Designing a minibinder against the urease accessory protein UreE

The target was UreE from Bacillaceae, possibly a single domain of it, an accessory protein that helps deliver nickel to urease. The site was a basic stretch of loop and strand with exposed hydrophobic side chains, together with several loop histidines.

Target sequence: MIVEQIVTNIEQMDKEEVAKRHKEKVYLESAHLVKRIQRVTTDHGTEIGIRLKEPRDLVAGDVLYMDDKNMIVIDVISDDLLIICPRSLNEMGTIAHQLGNRHLPAQFEGDEMLVQYDYLVEELLQNLQIPYKREDRKVKQAFRHIGHSHD

Starting binder, 64 residues: MIMVFRAVGEDKHGNRWTIAAYFSEKKAEEYTNDFVDNIPDDSPVVNLWEEMIPLDDFLKELAQ

Structure prediction before any mutation:
């Protein structure tokens, strides 16, 4: 099976339409979401060749295949993250600038900044007294440097 | 720090190589899009992605 385009994302579907279909999952590391070409296997053993013609990353919940009864969906394996919880816009600006200067890829969810665990980043957060926690979390999108665009 | 933006290919044996490299992220993206649009069926590339790498690390790779 060759997939050249993404059908939709489960976040864009009615819950009833998602619920009525059997799901096969493709479990990907977040680092593999950036791959334009790759071979993957579903949790049911279906082999899929992905060759995206559209210049975009894969995203959690992306639907590779869908018919009336079945769908094949991307799911992302958890990352070991630092979840940075700044108390103000000034704190967010300070840490984002510092990590941007180090060329560290990051994501933002609400008031949180997410980066992959690095003990030097943890030390920086401690020295700046910026609140954070460390946890395993499934991200929805690949980690990229701030300002990178695919749309 | 100077960064290099590159398209990386990998074959079925796990061999990786830089397909193209630029100082411009936009040029690397444009190249990758053209590569995907024009990839022949018998291409050895089974994995393809873009990445950013410090120039010093890139030069070390070239020196090997």
């Amino acid at each position: 099976m060759i997939v050249e385009q993404i059908v939709t994302n489960i976040e864009q579907m009615d819950k009833e339409e998602v619920a009525k279909r059997h799901k096969e999952k493709v479990y990907l590391e977040s680092a593999h979401l950036v791959k334009r070409i790759q071979r993957v296997t579903t949790d049911h053993g279906t082999e899929i060749g992905i060759r995206l013609k559209e210049p975009r990353d894969l995203v959690a919940g992306d639907v590779l295949y869908m018919d009336d009864k079945n769908m094949i969906v991307i799911d992302v394996i958890s990352d070991d993250l630092l979840i940075i919880c700044p108390r103000s816009l000034n704190e967010m600006g300070t840490i984002a600038h510092q990590l941007g200067n180090r060329h560290l890829p990051a994501q933002f969810e609400g008031d949180e900044m997410l980066v992959q665990y690095d003990y030097l980043v943890e030390e920086l957060l401690q020295n700046l007294q910026i609140p954070y926690k460390r946890e395993d979390r499934k991200v929805k999108q690949a980690f990229r440097h701030i300002g990178h665009s695919h749309d | 720090m100077i960064m290099v933006f590159r398209a990386v290919g990998e074959d079925k044996h796990g061999n990786r190589w830089t397909i193209a490299a630029y100082f411009s992220e936009k040029k690397a993206e444009e190249y990758t899009n053209d590569f995907v649009d024009n990839i022949p069926d018998d291409s050895p590339v089974v994995n393809l992605w873009e990445e950013m790498i410090p120039l010093d690390d890139f030069l070390k790779e070239l020196a090997q």

All structures and binding effects described here were computed by a predictive model, and none was measured at the bench.

At the start, Leu48 in the binder's third strand paired its backbone with target Arg36 and Ile37, while binder Trp49 lay against target Val34 and Lys35. From the binder's first helix, Glu25, Glu29 and Asn33 hydrogen-bonded to target His148, His150 and Arg36, respectively. Each variant was made from the current lead, the best design up to that point, and compared with it. Swaps always name binder residues.

The first variant, Glu50Pro, replaced a third-strand glutamate that only grazed target His150. It ranked higher and became the current lead. The proline settled against target Val34, taking over that contact from binder Trp49. Its compact nonpolar ring probably suited the valine, and it may also have steadied the backbone.

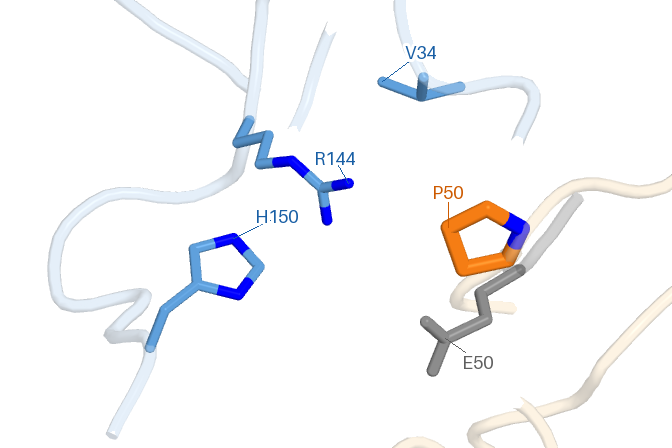
Glu50Pro beside target Val34, Arg144 and His150, with the old side chain gray, the new one orange and target residues blue. These views use one predicted model apiece and draw its polar contacts as dashes; the discussion ignores those that don't recur across predictions.

Next came Glu29Arg with Leu48Asn. The helix glutamate had no consistent contact in the current lead, whereas the leucine made the backbone pairing and rested on target Ile37. Predicted affinity fell sharply, and the model could not place the binder reliably. Losing the hydrophobic cover on target Ile37 was a plausible cause, but so was adding arginine near a basic site.

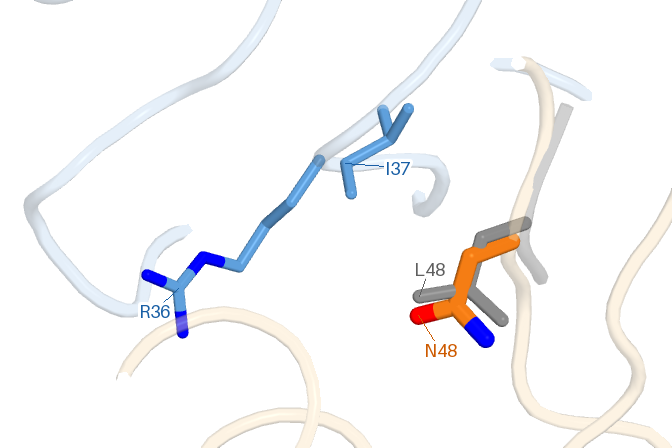
Leu48Asn with target Arg36 and Ile37.

Asn47Val changed a third-strand residue that leaned on target Gln38. The swap was computed to be unfavorable. Valine contacted target Lys35 instead, and along the strand binder Val46, Pro50 and Met52 lost their contacts with target Arg39, Val34 and His103, respectively. A nonpolar side chain here seemed to shift how the whole strand sat.

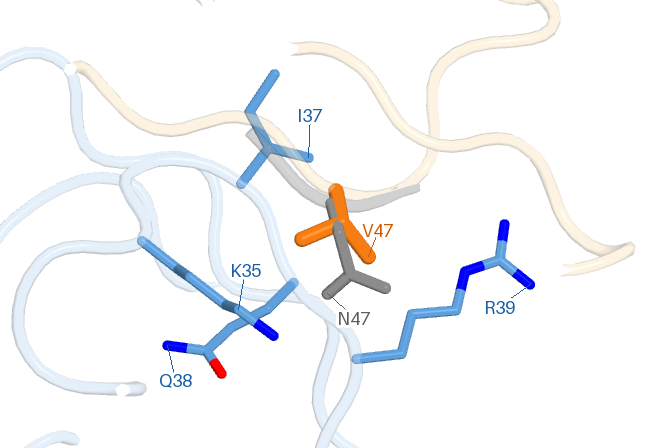
Asn47Val among target Lys35, Ile37, Gln38 and Arg39.

Val36Gln and Pro50Val together altered a helix contact with target Arg36 and the proline's contact with target Val34. This variant ranked far lower, with no dependable bound arrangement. Both swaps changed compact nonpolar residues at the interface, and either could have been responsible.

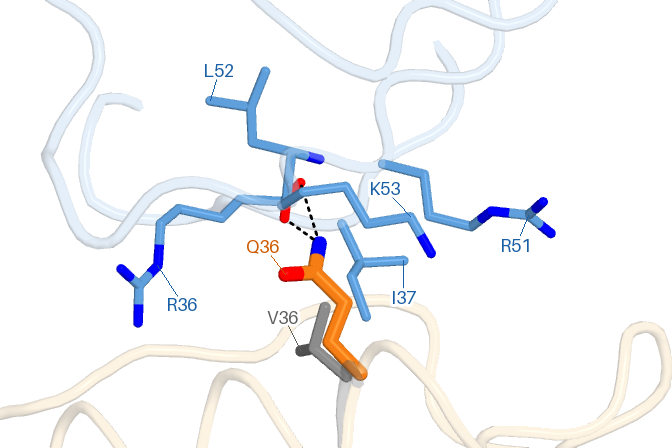
Val36Gln near target Arg36, Ile37, Arg51 and Lys53.

In the binder loop after the helix, Ile39Trp was paired with Asp41Gly. The isoleucine had lain against target Arg51, which the aspartate just brushed. By the model, the variant was much less likely to bind, and its position on the target was uncertain. Tryptophan may have been too bulky, or glycine may have loosened the loop while removing a helpful charge.

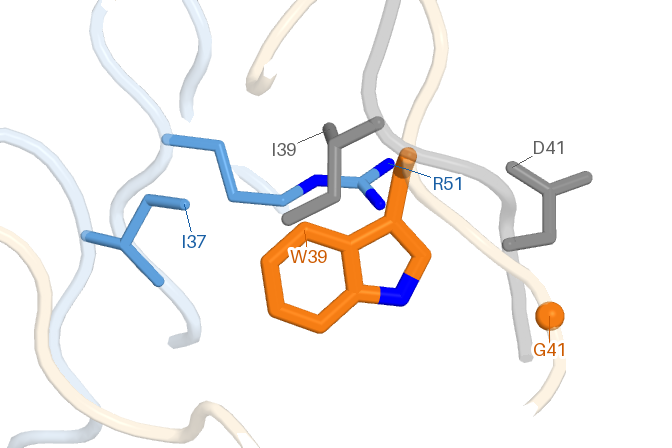
Ile39Trp and Asp41Gly beside target Ile37 and Arg51.

Asn33Glu replaced the helix asparagine that hydrogen-bonded to target Arg36 and touched target Pro55. Predicted affinity fell. Glutamate kept the proline contact but lost the hydrogen bond, and binder Val36 also came off target Arg36. An acid looks a natural partner for arginine, but the shorter amide apparently had the better geometry.

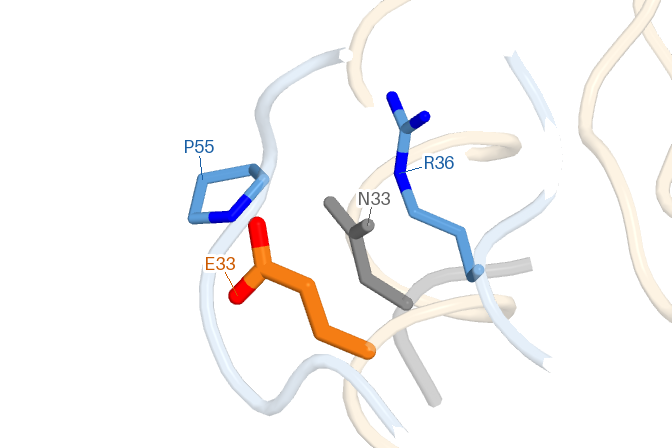
Asn33Glu with target Arg36 and Pro55.

Asn47Leu put leucine in place of the asparagine beside target Gln38. It was computed to be strongly unfavorable and gave no trustworthy complex. Taken with the valine result, this suggested that the position preferred a small polar side chain to a hydrophobic one.

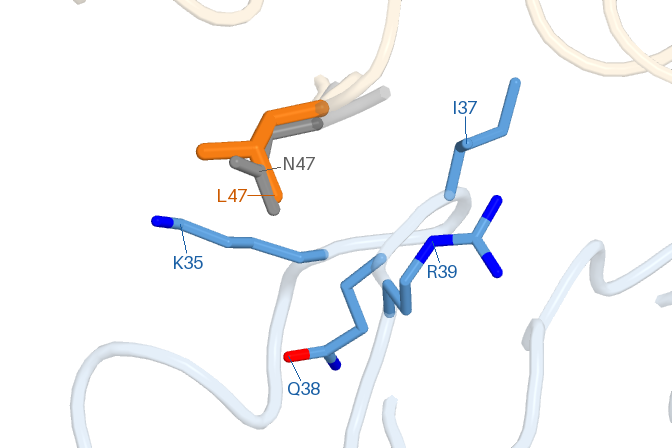
Asn47Leu among target Lys35, Ile37, Gln38 and Arg39.

Glu25Asp shortened the acid that hydrogen-bonded to target His148, while Leu48Met changed the side chain over target Ile37. The pair ranked lower. Methionine preserved the backbone pairing and the isoleucine contact, but aspartate scarcely reached the histidine, and binder Asn33 left target Pro55. The shorter reach might explain the loss, although the methionine could not be cleared.

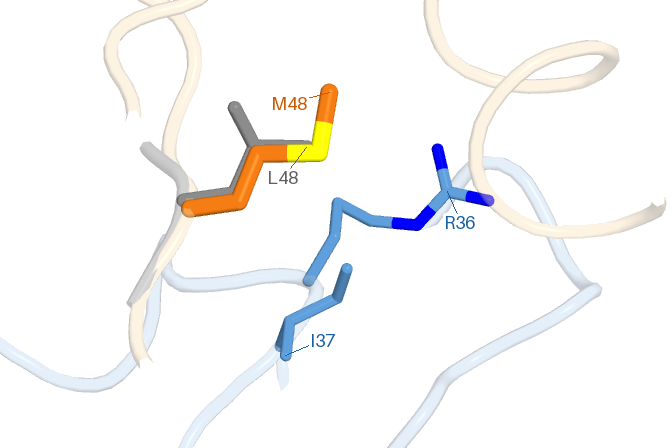
Leu48Met against target Arg36 and Ile37.

Ala28Leu, at a helix position with no regular target partner, came with Val46Gln, at the strand position lying on target Arg39. Predicted affinity rose, and both swaps were carried forward. Glutamine stayed against the arginine, and binder Asn47 gained a hydrogen bond to target Lys35. The leucine made no lasting target contact, so any contribution from it was probably indirect, perhaps through the binder's own packing.

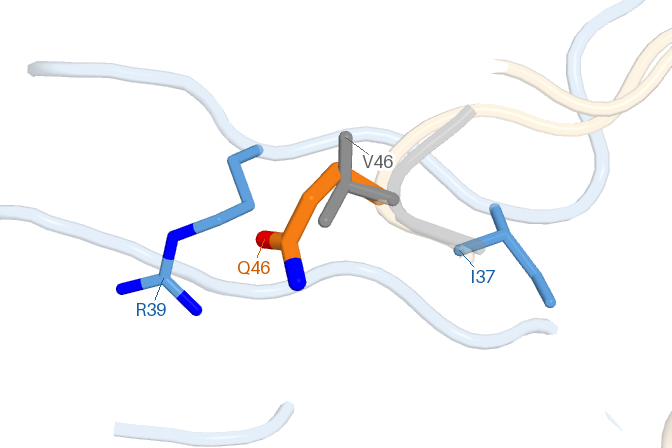
Val46Gln beside target Ile37 and Arg39.

The following variant combined Ile39Val, trimming a loop residue in faint contact with target Ile37 and Arg51, with Gln46Val, reversing the swap at target Arg39. It ranked higher and became the current lead. The swapped positions kept much the same contacts, but the backbones of binder Pro40 and Asp41 now hydrogen-bonded to target Arg51, and binder Val36 reached target Lys53. Binder Asn47 lost its bond to target Lys35. The smaller loop residue may have let the loop settle closer, though neither swap was tested alone.

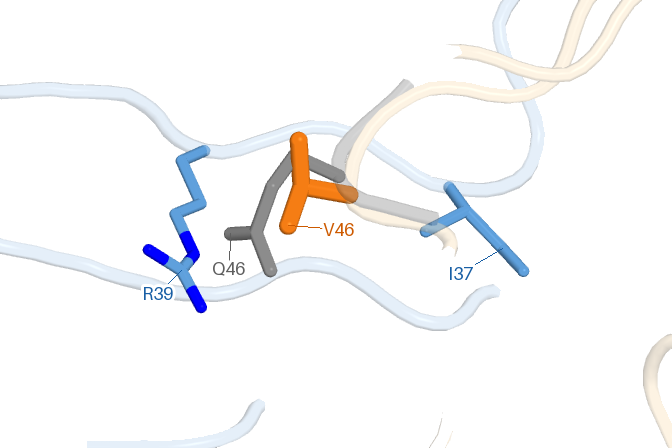
Gln46Val beside target Ile37 and Arg39.

Met3Glu and Pro50Leu replaced a first-strand methionine resting on target His103 and the proline on target Val34. The combination was computed to be highly unfavorable. Neither new residue kept its predecessor's contact, with leucine only skimming target Arg36 and Arg144. Despite some new contacts elsewhere, the loop's backbone bonds to target Arg51 disappeared, suggesting that the binder had shifted.

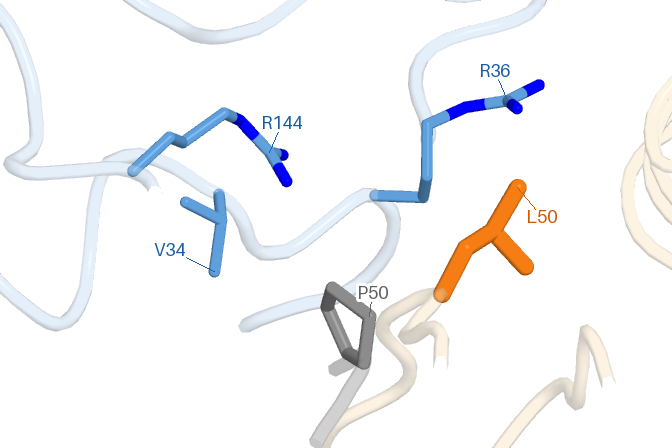
Pro50Leu with target Val34, Arg36 and Arg144.

Val36Leu enlarged the helix residue nestled among target Arg36, Ile37 and Lys53. With that one extra carbon, predicted affinity fell steeply. Leucine held on to the arginine and isoleucine but not the lysine. Target Arg51 also lost its hydrogen bonds to the loop backbone and its salt bridge with binder Asp41. The larger side chain probably propped the neighboring loop away from the target.

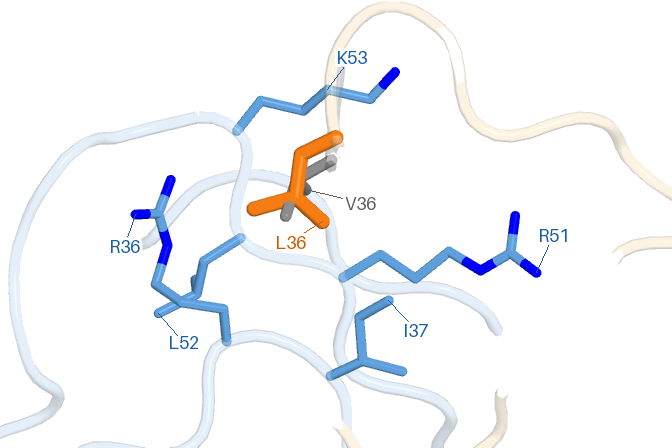
Val36Leu among target Arg36, Ile37, Arg51 and Lys53.

Glu29Arg was then combined with Asn47Ile. In the current lead, the glutamate lay against target His150, and the asparagine made only glancing contact with target Lys35, Ile37, Gln38 and Arg39. The variant ranked far lower. Arginine found no stable partner, although isoleucine pressed against target Lys35 and Gln38. Charge repulsion, another hydrophobic residue at binder position 47, or both could have accounted for the drop.

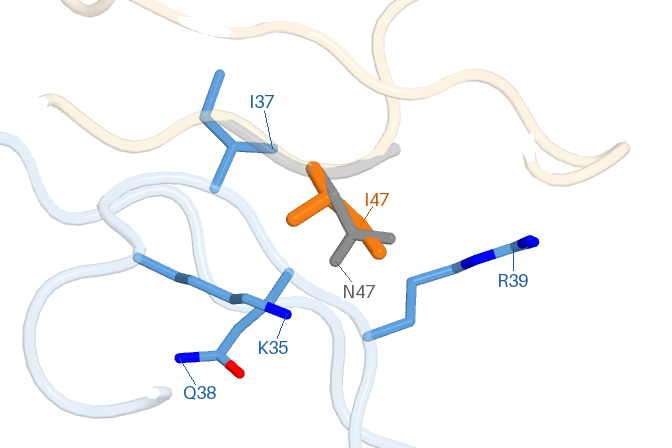
Asn47Ile among target Lys35, Ile37, Gln38 and Arg39.

Val46Glu and Pro50Gly changed the strand residues that met target Arg39 and Val34. The model made this variant much less likely to bind. Glutamate did form a salt bridge with target Arg39, but glycine gave up the valine and only grazed target Ile146. The loop's backbone bonds to target Arg51 went too, as did the contact of binder Met3 with target His103. The new charge pair apparently could not offset those losses.

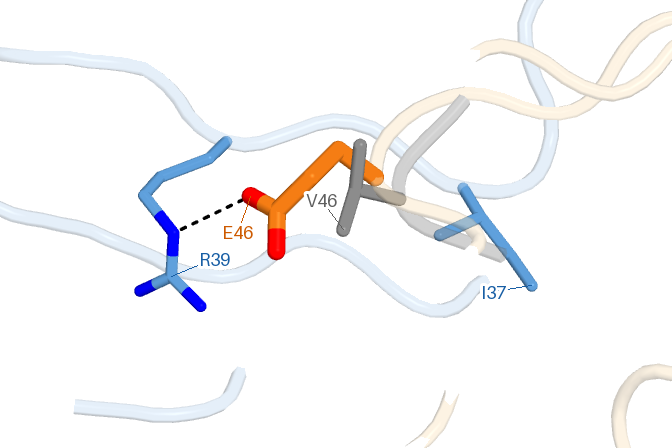
Val46Glu with target Ile37 and Arg39.

Leu28Ala and Pro50Glu restored two starting residues, removing a leucine without a steady partner and the proline on target Val34. Predicted affinity fell a long way. Glutamate merely brushed target Arg36 and Arg144, binder Trp49 returned to target Val34, and the loop's backbone bonds to target Arg51 were lost. This agreed with the proline's earlier benefit but left the leucine's share unresolved.

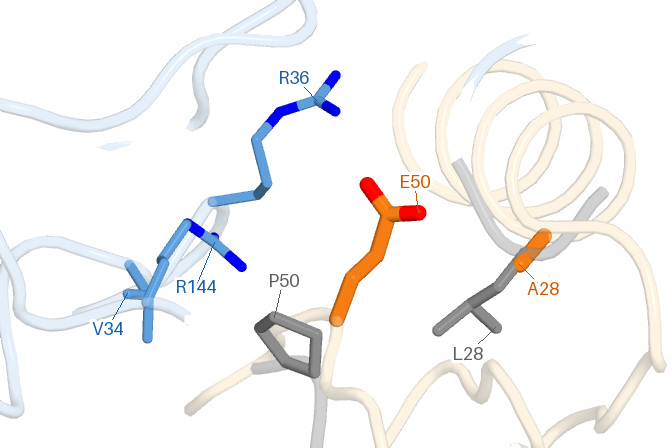
Pro50Glu and Leu28Ala, with target Val34, Arg36 and Arg144.

Val46Gln and Pro50Gln placed glutamines at the positions touching target Arg39 and Val34. The result ranked far below the current lead. Both contacts became marginal, and although binder Asp37 gained a salt bridge with target Lys53, the loop backbone again let go of target Arg51. Since an earlier lead had carried Gln46, losing the proline was the likelier cause.

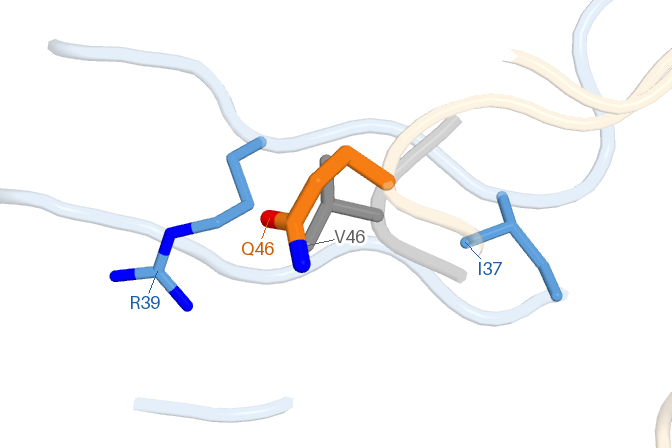
Val46Gln near target Ile37 and Arg39.

Val46Pro changed only the valine lying on target Arg39. It was computed to be very unfavorable, and no convincing complex emerged. Proline lacks a backbone amide hydrogen and restricts the chain's angles, so it may have distorted this part of the strand, even though it suited binder position 50.

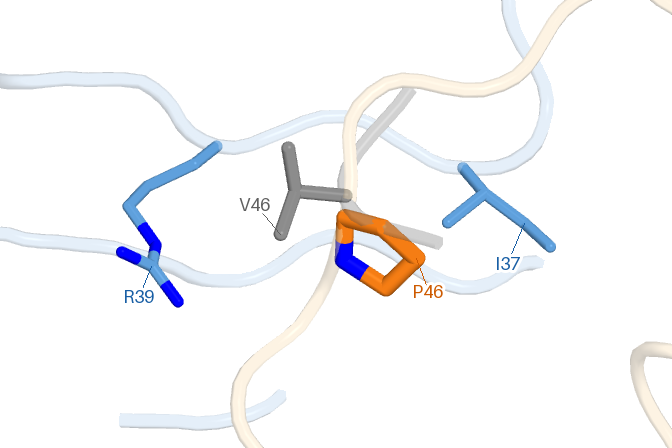
Val46Pro beside target Ile37 and Arg39.

Glu25His and Asn47Met replaced a glutamate now salt-bridged to target Arg144 and the asparagine lightly touching the target around Gln38. This variant was far less likely to bind, according to the model, which could not settle on a placement. Losing the charge pair and adding a nonpolar residue at binder position 47 were both plausible reasons.

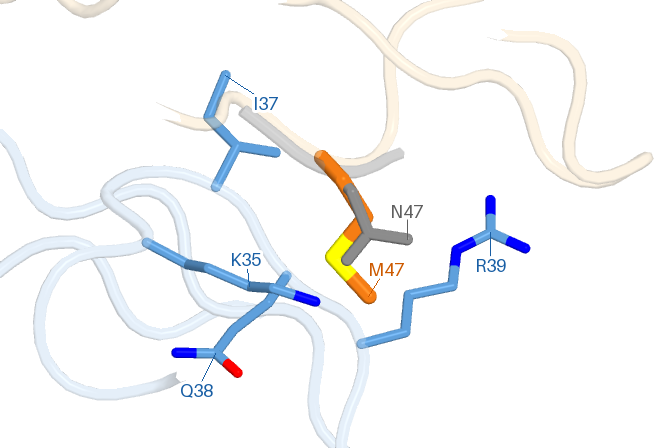
Asn47Met, laid onto the earlier design's pose, with target Lys35, Ile37, Gln38 and Arg39.

Met52His swapped the third-strand methionine that lay against target His103 and His145. It ranked lower. The new histidine made only slight contact with target Arg144 and His145. Binder Met3 also left target His103, and binder Asp41 lost its backbone bond to target Arg51. Flexible methionine probably fitted against the target histidines better than a rigid polar ring did.

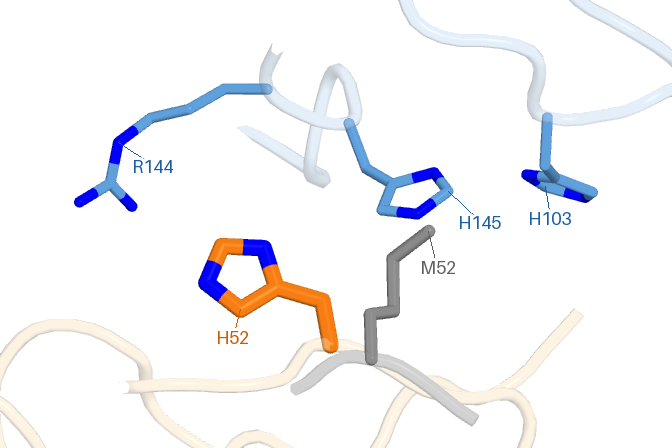
Met52His with target His103, Arg144 and His145.

The best design overall was the tenth variant, which differed from the start by Ala28Leu, Ile39Val and Glu50Pro. It ranked far higher than the starting binder, and its interface was predicted with confidence.

Final sequence: MIMVFRAVGEDKHGNRWTIAAYFSEKKLEEYTNDFVDNVPDDSPVVNLWPEMIPLDDFLKELAQ

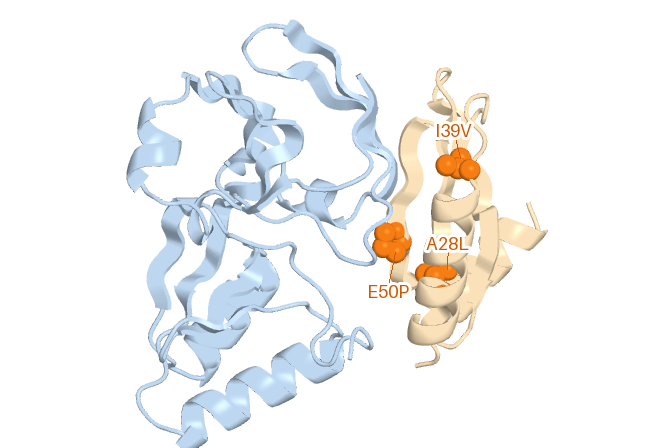
The final complex, with the target pale blue, the binder pale orange and the side chains that differ from the start as orange spheres.

Overall, the predictions favored a binder whose third strand paired with the backbone of target Arg36 and Ile37 through Leu48. Nonpolar side chains flanked that pairing, with binder Val46 on target Arg39, binder Trp49 on target Lys35 and binder Pro50 on target Val34. The proline was the only swap computed to help on its own. Binder Met3 and Met52 covered target His103, with the latter also reaching target His145. On the helix, the model preferred a small Val36, an Asn33 able to hydrogen-bond to target Arg36 and, less certainly, glutamates at 25 and 29 facing target Arg144 and His150. It also favored a loop close enough for binder Pro40 and Asp41 to engage target Arg51.

The changes to avoid, by the same predictions, were hydrophobic residues at binder position 47, extra bulk at 36, glutamate at 33, proline at 46 and histidine at 52. Every variant that gave up binder Pro50 also ranked far lower, though each carried a second swap. Basic as the site was, added acids and new salt bridges did not ensure higher predicted affinity, and the model favored a close fit that kept strand, helix and loop seated together.